# Editing a nanobody against an RND transporter

The surface covered by this nanobody combined methionine-rich strands with neighbouring loops and carried both acidic and basic side chains. It belonged to an RND transporter from Hyphomicrobiales, of which the sequence below may be a single domain.

Target: MTHNKFAAATLAFALLSSSAVLAQDAMVKGEVKKVDEAAKKITLKHDPIKSLGMDEGMTMVFRVQDPAMLKQVKAGDKVQFTAERGSDGIAITKIEKSK

Starting nanobody: EVQLLESGGGEVQPGGSLRLSCAASGFTYDYYVQSWYRQAPGKQREWVSVISNSGSTGYAESVKGRFTISRDNAKNTLYLQMSSLRAEDTAVYYCVRADFRPVDGTYYMDDYWGQGTLVTVKP

This is the structural model for those sequences.
Amino acid sequence: MTHNKFAAATLAFALLSSSAVLAQDAMVKGEVKKVDEAAKKITLKHDPIKSLGMDEGMTMVFRVQDPAMLKQVKAGDKVQFTAERGSDGIAITKIEKSK
Amino acid sequence: EVQLLESGGGEVQPGGSLRLSCAASGFTYDYYVQSWYRQAPGKQREWVSVISNSGSTGYAESVKGRFTISRDNAKNTLYLQMSSLRAEDTAVYYCVRADFRPVDGTYYMDDYWGQGTLVTVKP
């Protein structure tokens, strides 16, 4: 007598696993102002990020966690991203162009 | 001169509570975002919590519901109320003044760190 509700919950976990970034749901909107591949930095004009103590939007320089992220974007692109405070400041942990 | 002096660390039983304080001096306290970080032995420093100058807060997932950050701007003091403490909360806890330095309208991180206070949760 198996209802397969466990299978549905498993599919939800699989979706969360394959879309772990989407489970964070707090992606921040921004616009790329500058990309500096040599320095591994990106300048973004972005909406507020209350979880990082940024109550207003600002234009700020971020480090990137993975330099390959910088090859995916250019100045002028609208993006959405996540960022975390680390030992060396705030780093972009995921970034993608807005579709 | 900027100073951040953490206190309130010590030994505690699992499930216990502690309140950390960070006395700040040498700057206009109300202007700055404040954060707590921690570093367990042999591990990298880990962000714990942040509070903005307007009172907005953020927490690492590992401490949500157990830790509460607050600030008293009249006393230039940052607090971290820790409850339901676990062995994995054992670490040196650092008070951090988050700062942003503008250069031609673009902001850069310019944080200042205290020396830390040790919290030990007994096994």
């Amino acid at each position: 007598m198996t209802h397969n509700k466990f299978a549905a919950a498993t599919l939800a976990f699989a979706l969360l696993s394959s879309s772990a970034v989407l489970a964070q749901d707090a992606m921040v909107k921004g616009e790329v102002k500058k990309v500096d591949e040599a320095a591994k930095k990106i300048t973004l004009k972005h909406d507020p990020i209350k979880s990082l103590g940024m109550d207003e939007g600002m234009t700020m320089v971020f480090r990137v966690q993975d330099p390959a992220m910088l090859k995916q974007v250019k100045a002028g692109d609208k993006v959405q991203f996540t960022a975390e405070r680390g030992s060396d400041g705030i780093a972009i942990t995921k970034i993608e162009k807005s579709k | 001169e900027v100073q951040l002096l953490e206190s309130g660390g010590g030994e505690v039983q699992p499930g216990g509570s502690l309140r950390l304080s960070c006395a700040a001096s040498g700057f206009t306290y109300d202007y700055y975002v404040q954060s707590w970080y921690r570093q367990a032995p042999g591990k990298q420093r880990e962000w714990v919590s942040v509070i903005s100058n307007s009172g907005s807060t953020g927490y690492a997932e590992s401490v949500k519901g157990r830790f509460t950050i607050s600030r008293d701007n009249a006393k230039n003091t940052l607090y971290l109320q820790m409850s339901s403490l676990r062995a994995e909360d054992t670490a040196v806890y650092y008070c951090v003044r988050a700062d942003f330095r503008p250069v031609d309208g673009t902001y850069y991180m310019d944080d200042y760190w205290g020396q830390g206070t040790l919290v030990t949760v007994k096994p």

Nothing here was measured; all structures and outcomes were computed. Numbering runs sequentially along each chain and follows no antibody scheme. Residues belong to the binder unless marked as the target's. Each mutant was built from and compared with the reference, the best design up to that point.

In the starting model, S52, S54 and S56 of CDR2 hydrogen-bonded to target D55. CDR3 lay along target T59, M60 and V61, and its D111 formed a salt bridge with target R85.

## 1. S52K/S56Y/Y107L

Assessed S52K/S56Y/Y107L; the binder was predicted to underperform the reference. The two serines had hydrogen-bonded to target D55, while Y107 had paired its backbone with target T59 and V61 and leaned on target M60. The mutant could not be placed reliably, so its contacts were unknown. Large replacements for the serines may have crowded the aspartate.

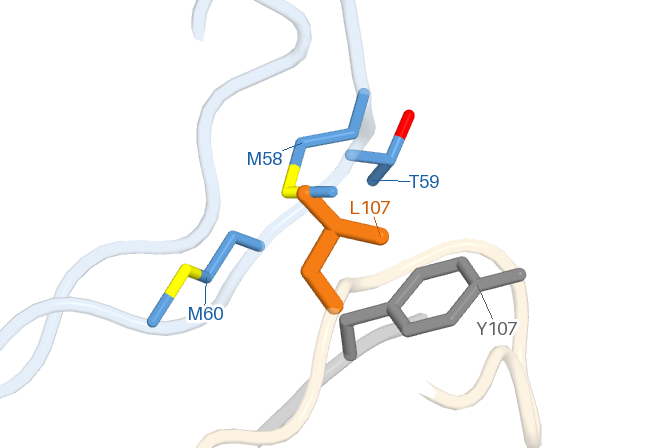
Y107L laid onto the earlier pose, with the old side chain in gray, the new one in orange and target M58, T59 and M60 in blue. These views use one predicted model apiece and draw its polar contacts as dashes; the description keeps to bonds found in a majority of the models.

## 2. Y31N/Q34E/M109P

The Y31N/Q34E/M109P mutant was predicted to engage the target far more strongly than the reference did, and became the new reference. Neither CDR1 position, 31 or 34, made a lasting contact before or after. In CDR3, M109 had touched target M60, G89 and I90, whereas proline kept only the first.

Elsewhere, Y37 gained a hydrogen bond to target R85, V96 settled against that arginine and F100 reached target M58, while W47, V50 and Y107 lost some packing. Proline restricts the backbone and may have held CDR3 in a favorable shape, but its effect could not be separated from those of the CDR1 edits.

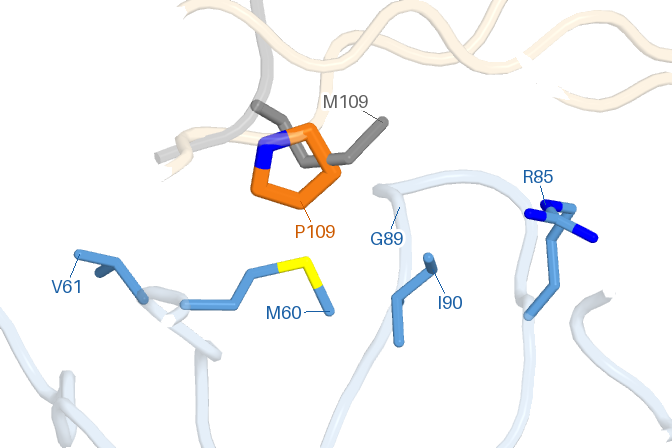
M109P with target M60, V61, R85, G89 and I90.

## 3. S54H/P109I

Incorporating S54H/P109I reduced predicted affinity. Histidine gave up the serine's hydrogen bond to target D55 and only grazed that loop. Isoleucine kept the contact with target M60 and added target F62 and I90. The extra hydrophobic packing evidently did not make up for losing the proline, placing a bulky ring beside the aspartate, or both.

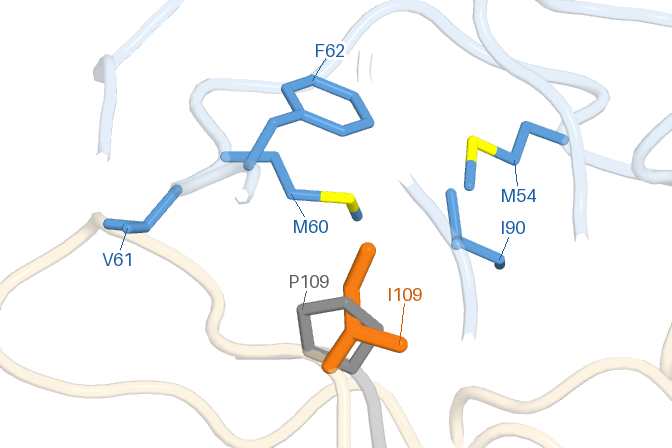
P109I with target M60, F62 and I90.

## 4. V50T/A98Q/D111R

With V50T/A98Q/D111R, computed affinity was lowered relative to the reference. R111 rested on target G89, with no salt bridge to target R85, and Y37 and V96 lost their hydrogen bond and packing there. T50 in CDR2 loosened the contact with target G53, and Q98 in CDR3, like the alanine, hardly reached the target. Putting a positive charge beside the target's arginine was a plausible cause.

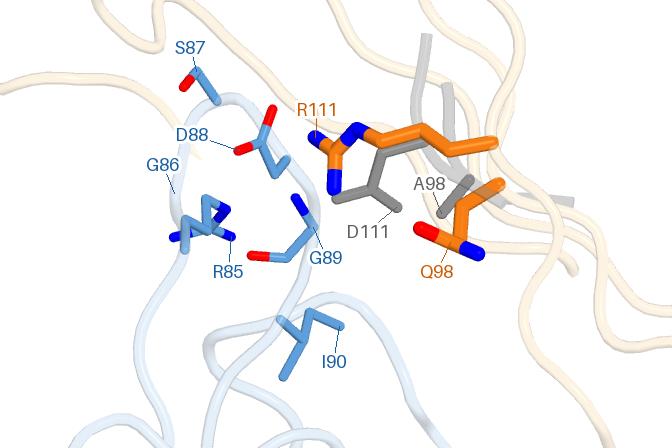
D111R and A98Q with target R85, G89 and I90.

## 5. P102K/P109M/D111F

The predicted effect of P102K/P109M/D111F on binding was a reduction. Position 102 in CDR3 made no stable contact either way. M109 spread over target M60, F62 and I90, and F111 traded the salt bridge for packing against target G89 and I90. Added nonpolar contact again seemed a poor exchange for what was removed.

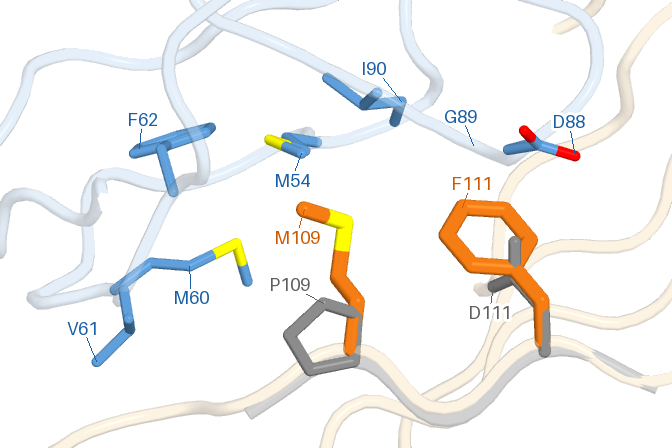
P109M and D111F with target M60, F62, G89 and I90, the old binder laid onto the new pose.

## 6. V33I/Y108V

When V33I/Y108V was introduced, modelled binding weakened greatly. Residue 33 in CDR1 still lay against target G53, and residue 108 in CDR3 against target V61, but the binder shifted and F100 left target M58. These contacts did little to explain so large a loss. The longer isoleucine or the missing tyrosine ring may have changed how the binder sat.

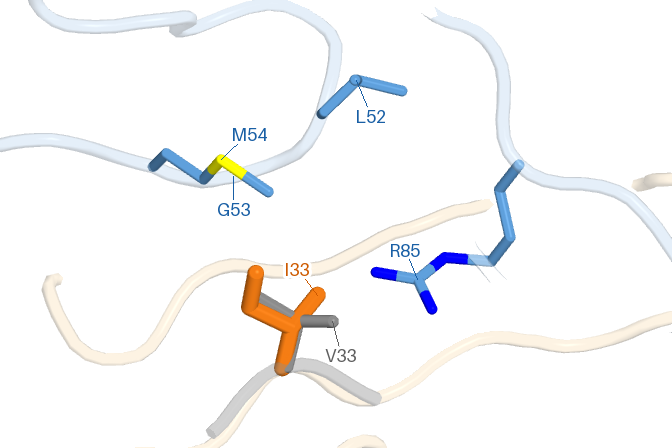
V33I with target L52, G53 and M54, the old binder laid onto the new pose.

## 7. V96Q/Y108V

Assessed V96Q/Y108V; the binder was predicted to fall far short of the reference. At the base of CDR3, polar Q96 only brushed target R85, where valine had packed, and V108 scarcely reached target V61. Y37 also lost its hydrogen bond to target R85. A second large loss involving Y108V suggested that valine was a poor substitute for tyrosine, although that edit was not tested alone.

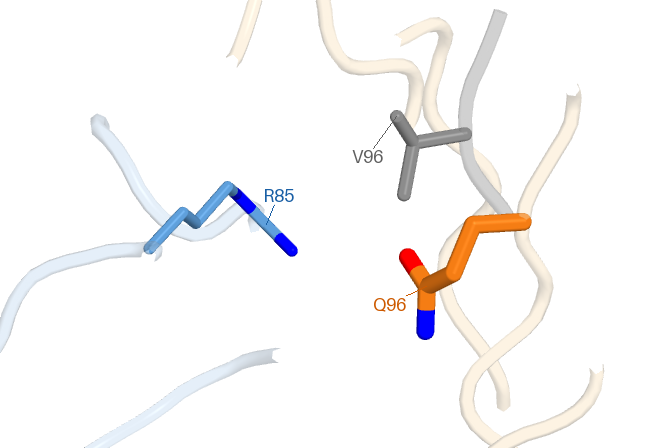
V96Q with target R85.

## 8. S35W/Y108H/D111S

The S35W/Y108H/D111S mutant engaged the target far less strongly than the reference did in the prediction. H108 came away from target V61, S111 lost target R85, and the pose moved. Tryptophan at CDR1 position 35 made only a glancing contact with target L52, as the serine had with target R85. Releasing two CDR3 contacts together probably contributed, and the added bulk may have too.

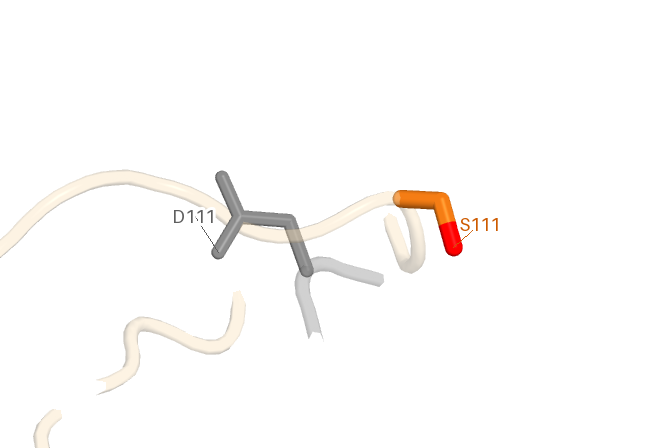
D111S, the old binder laid onto the new pose, with no target residue near enough to draw.

## 9. F100I/G105H/D111V

Incorporating F100I/G105H/D111V sharply reduced expected affinity. The F100 ring had spanned target M54, M58 and M60, whose flexible, sulfur-containing side chains suit an aromatic partner; isoleucine reached only the last. Position 105 stayed at the fringe of target T59. V111 met target G89 but could form no salt bridge, and the hydrogen bonds from Y37 to target R85 and from S56 to target D55 disappeared. The loss may have reflected weaker contact at both charged sites.

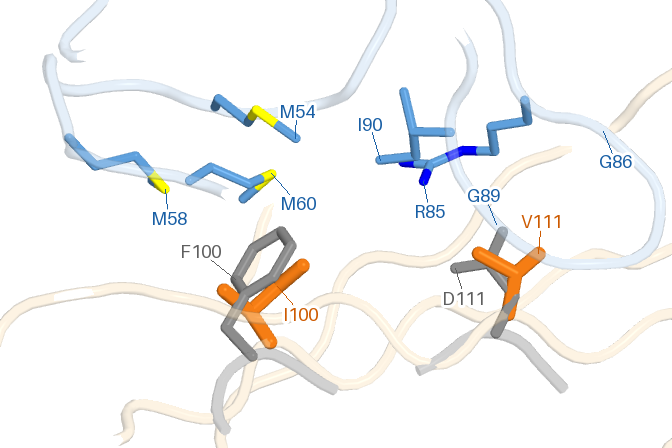
D111V and F100I with target M54, M58, M60, R85 and G89.

## 10. V50T/Y108F/D111T

With V50T/Y108F/D111T, predicted affinity was greatly lowered. F108 preserved packing against target V61, while T50 again made only faint contact. T111 lay against target G89, and the salt bridge, Y37 hydrogen bond and V96 packing around target R85 were all lost. A neutral hydroxyl apparently could not stand in for the carboxylate, though the other edits may have shared the cost.

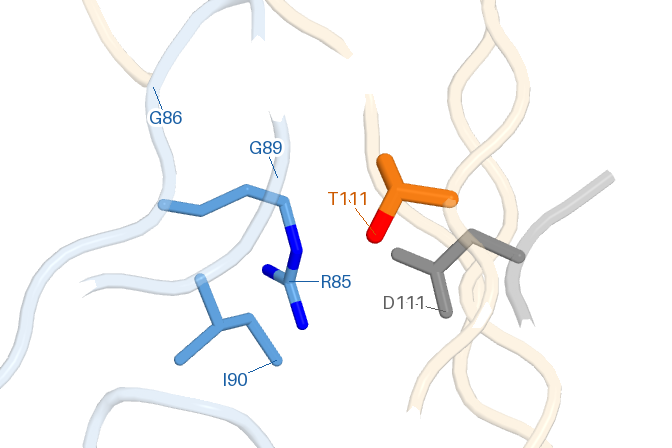
D111T with target R85, G86, G89 and I90.

## 11. S56R/T106L/D111F

The computed effect of S56R/T106L/D111F on binding was a large reduction. In the reference, S56 had hydrogen-bonded to target D55, T106 had rested on target T59, and D111 had paired with target R85. No trustworthy pose emerged, so the idea that disturbing both charged sites caused the loss rested on the old contacts alone.

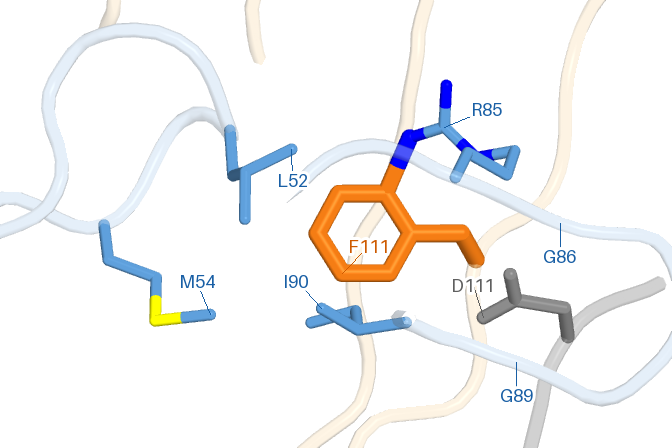
D111F with target R85, G89 and I90.

## 12. S54G/F100L

When S54G/F100L was introduced, predicted binding stayed about the same, and the reference was kept. Glycine lost the hydrogen bond to target D55, and leucine had no lasting contact with the target's methionines. V50 picked up target S51, and Y107 regained target M60. Either these gains compensated, or S54 and F100 mattered less than their contacts implied. This also pointed toward D111V, more than F100I, in mutant 9.

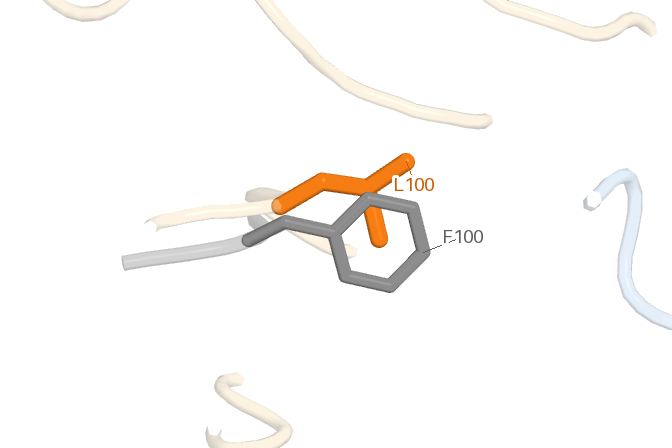
F100L, the old binder laid onto the new pose, with no target residue within drawing range.

## 13. T106Y/D111Y

Assessed T106Y/D111Y; the binder was predicted to underperform the reference by a wide margin. Y106 kept target T59 and added target T43. Y111 packed against target G89 and I90 and hydrogen-bonded to the latter's backbone. However, the salt bridge and V96 packing at target R85 were gone, which suggested that even a well-connected tyrosine could not replace the charge pair.

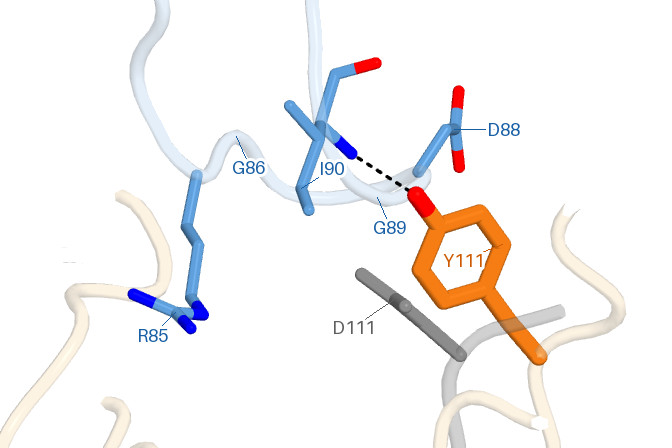
D111Y with target R85, G89 and I90.

## 14. S54A/Y107S

The S54A/Y107S mutant was modelled as engaging the target far less strongly than the reference did. It adopted a different pose, with A54 against target T59 and M60, whereas serine had bonded to target D55. S107 lost both the packing against target M58 and the backbone pairing with target T59 and V61. Because glycine had been tolerated at 54, Y107S was the likelier cause; the ring may have helped keep the backbones aligned.

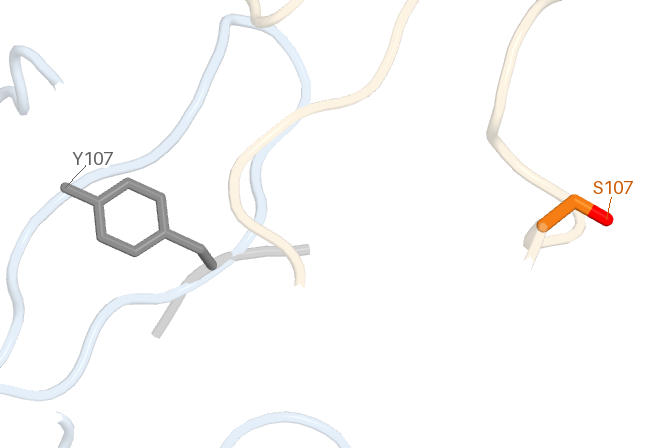
Y107S, the old binder laid onto the new pose, with no target residue close enough to show.

## 15. G58R/A98L

Incorporating G58R/A98L boosted predicted affinity, and this mutant became the reference. G58 in CDR2 had made no stable contact, but the long arginine lay along target K50 and hydrogen-bonded to its backbone, an interaction available despite their like charges. A98 had only skimmed target R85, whereas leucine found a hydrophobic partner in target I90.

N53 also gained hydrogen bonds to the backbone of target G53 and D55, while W47 and V50 lost packing on that loop. Both edits added contacts at underused positions, and either or both could have produced the gain.

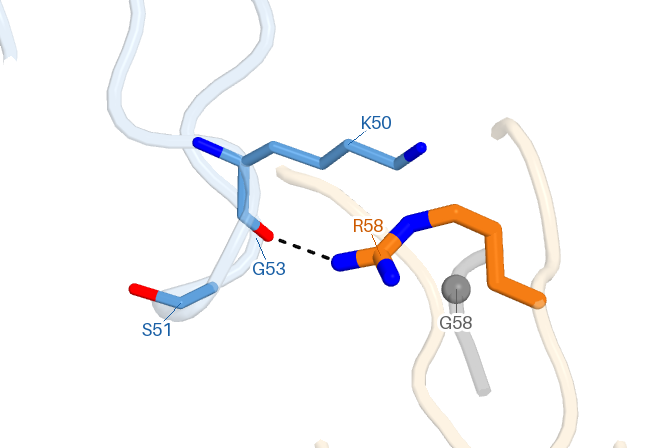
G58R with target K50, S51 and G53.

## 16. R58W/V96E/F100Q

With R58W/V96E/F100Q, expected affinity was neither clearly raised nor lowered, so the reference stood. W58 packed against target G53 and D55 in place of target K50. E96 made only marginal contacts around target R85, and Q100 left the target's methionines. The binder shifted, gaining hydrogen bonds from S35 to target R85 and from R45 to the backbone of target S87, which may have offset the losses.

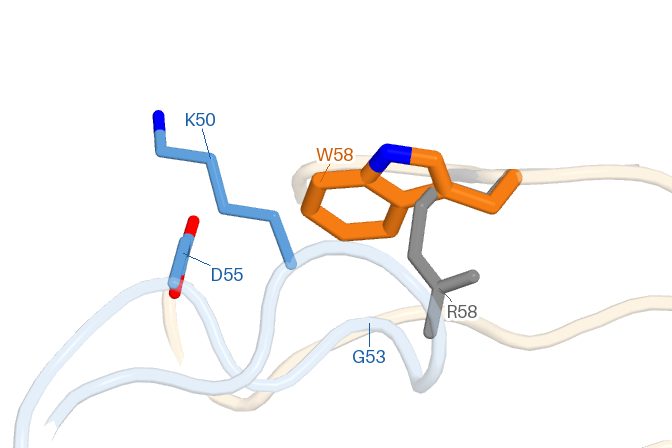
R58W with target K50, G53 and D55, the old binder laid onto the new pose.

## The resulting design

The best design was mutant 15, which carried Y31N/Q34E/G58R/A98L/M109P. It was predicted to bind far better than the starting nanobody, and its interface was modelled with confidence.

Final sequence: EVQLLESGGGEVQPGGSLRLSCAASGFTYDNYVESWYRQAPGKQREWVSVISNSGSTRYAESVKGRFTISRDNAKNTLYLQMSSLRAEDTAVYYCVRLDFRPVDGTYYPDDYWGQGTLVTVKP

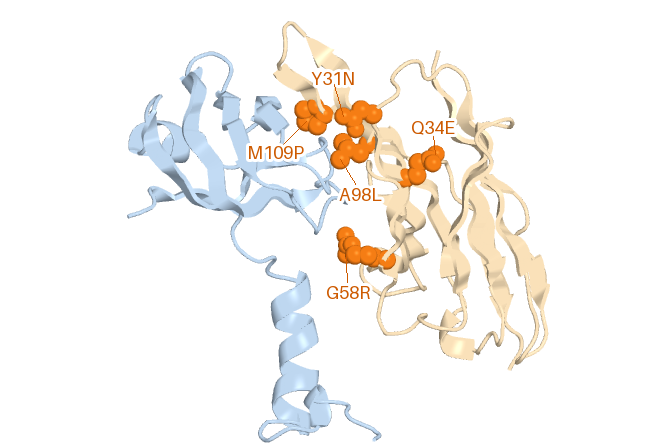
The whole final complex, with the target in pale blue, the binder in pale orange and side chains that differ from the start as orange spheres.

## What the predictions favored

Most consistently, the predictions favored aspartate at binder position 111, paired with target R85 and surrounded by Y37, V96 and W113. Every mutant that replaced it fared worse, whether with a basic, polar, aliphatic or aromatic residue, although each also carried other edits.

Along target M58 to V61, they favored tyrosines at 107 and 108, with the backbone of 107 paired to the strand, and proline at 109 over larger hydrophobic residues. Around target D55, they favored small hydrogen-bonding side chains at 52 and 56. Leucine at 98 against target I90 and arginine at 58 against target K50 helped as a pair. Positions 54, 58, 96 and 100 tolerated some replacements in combination, without improvement.

The changes to avoid were bulky residues in place of the CDR2 serines, smaller residues in place of Y107 or Y108, and any trade of the salt bridge to target R85 for more packing.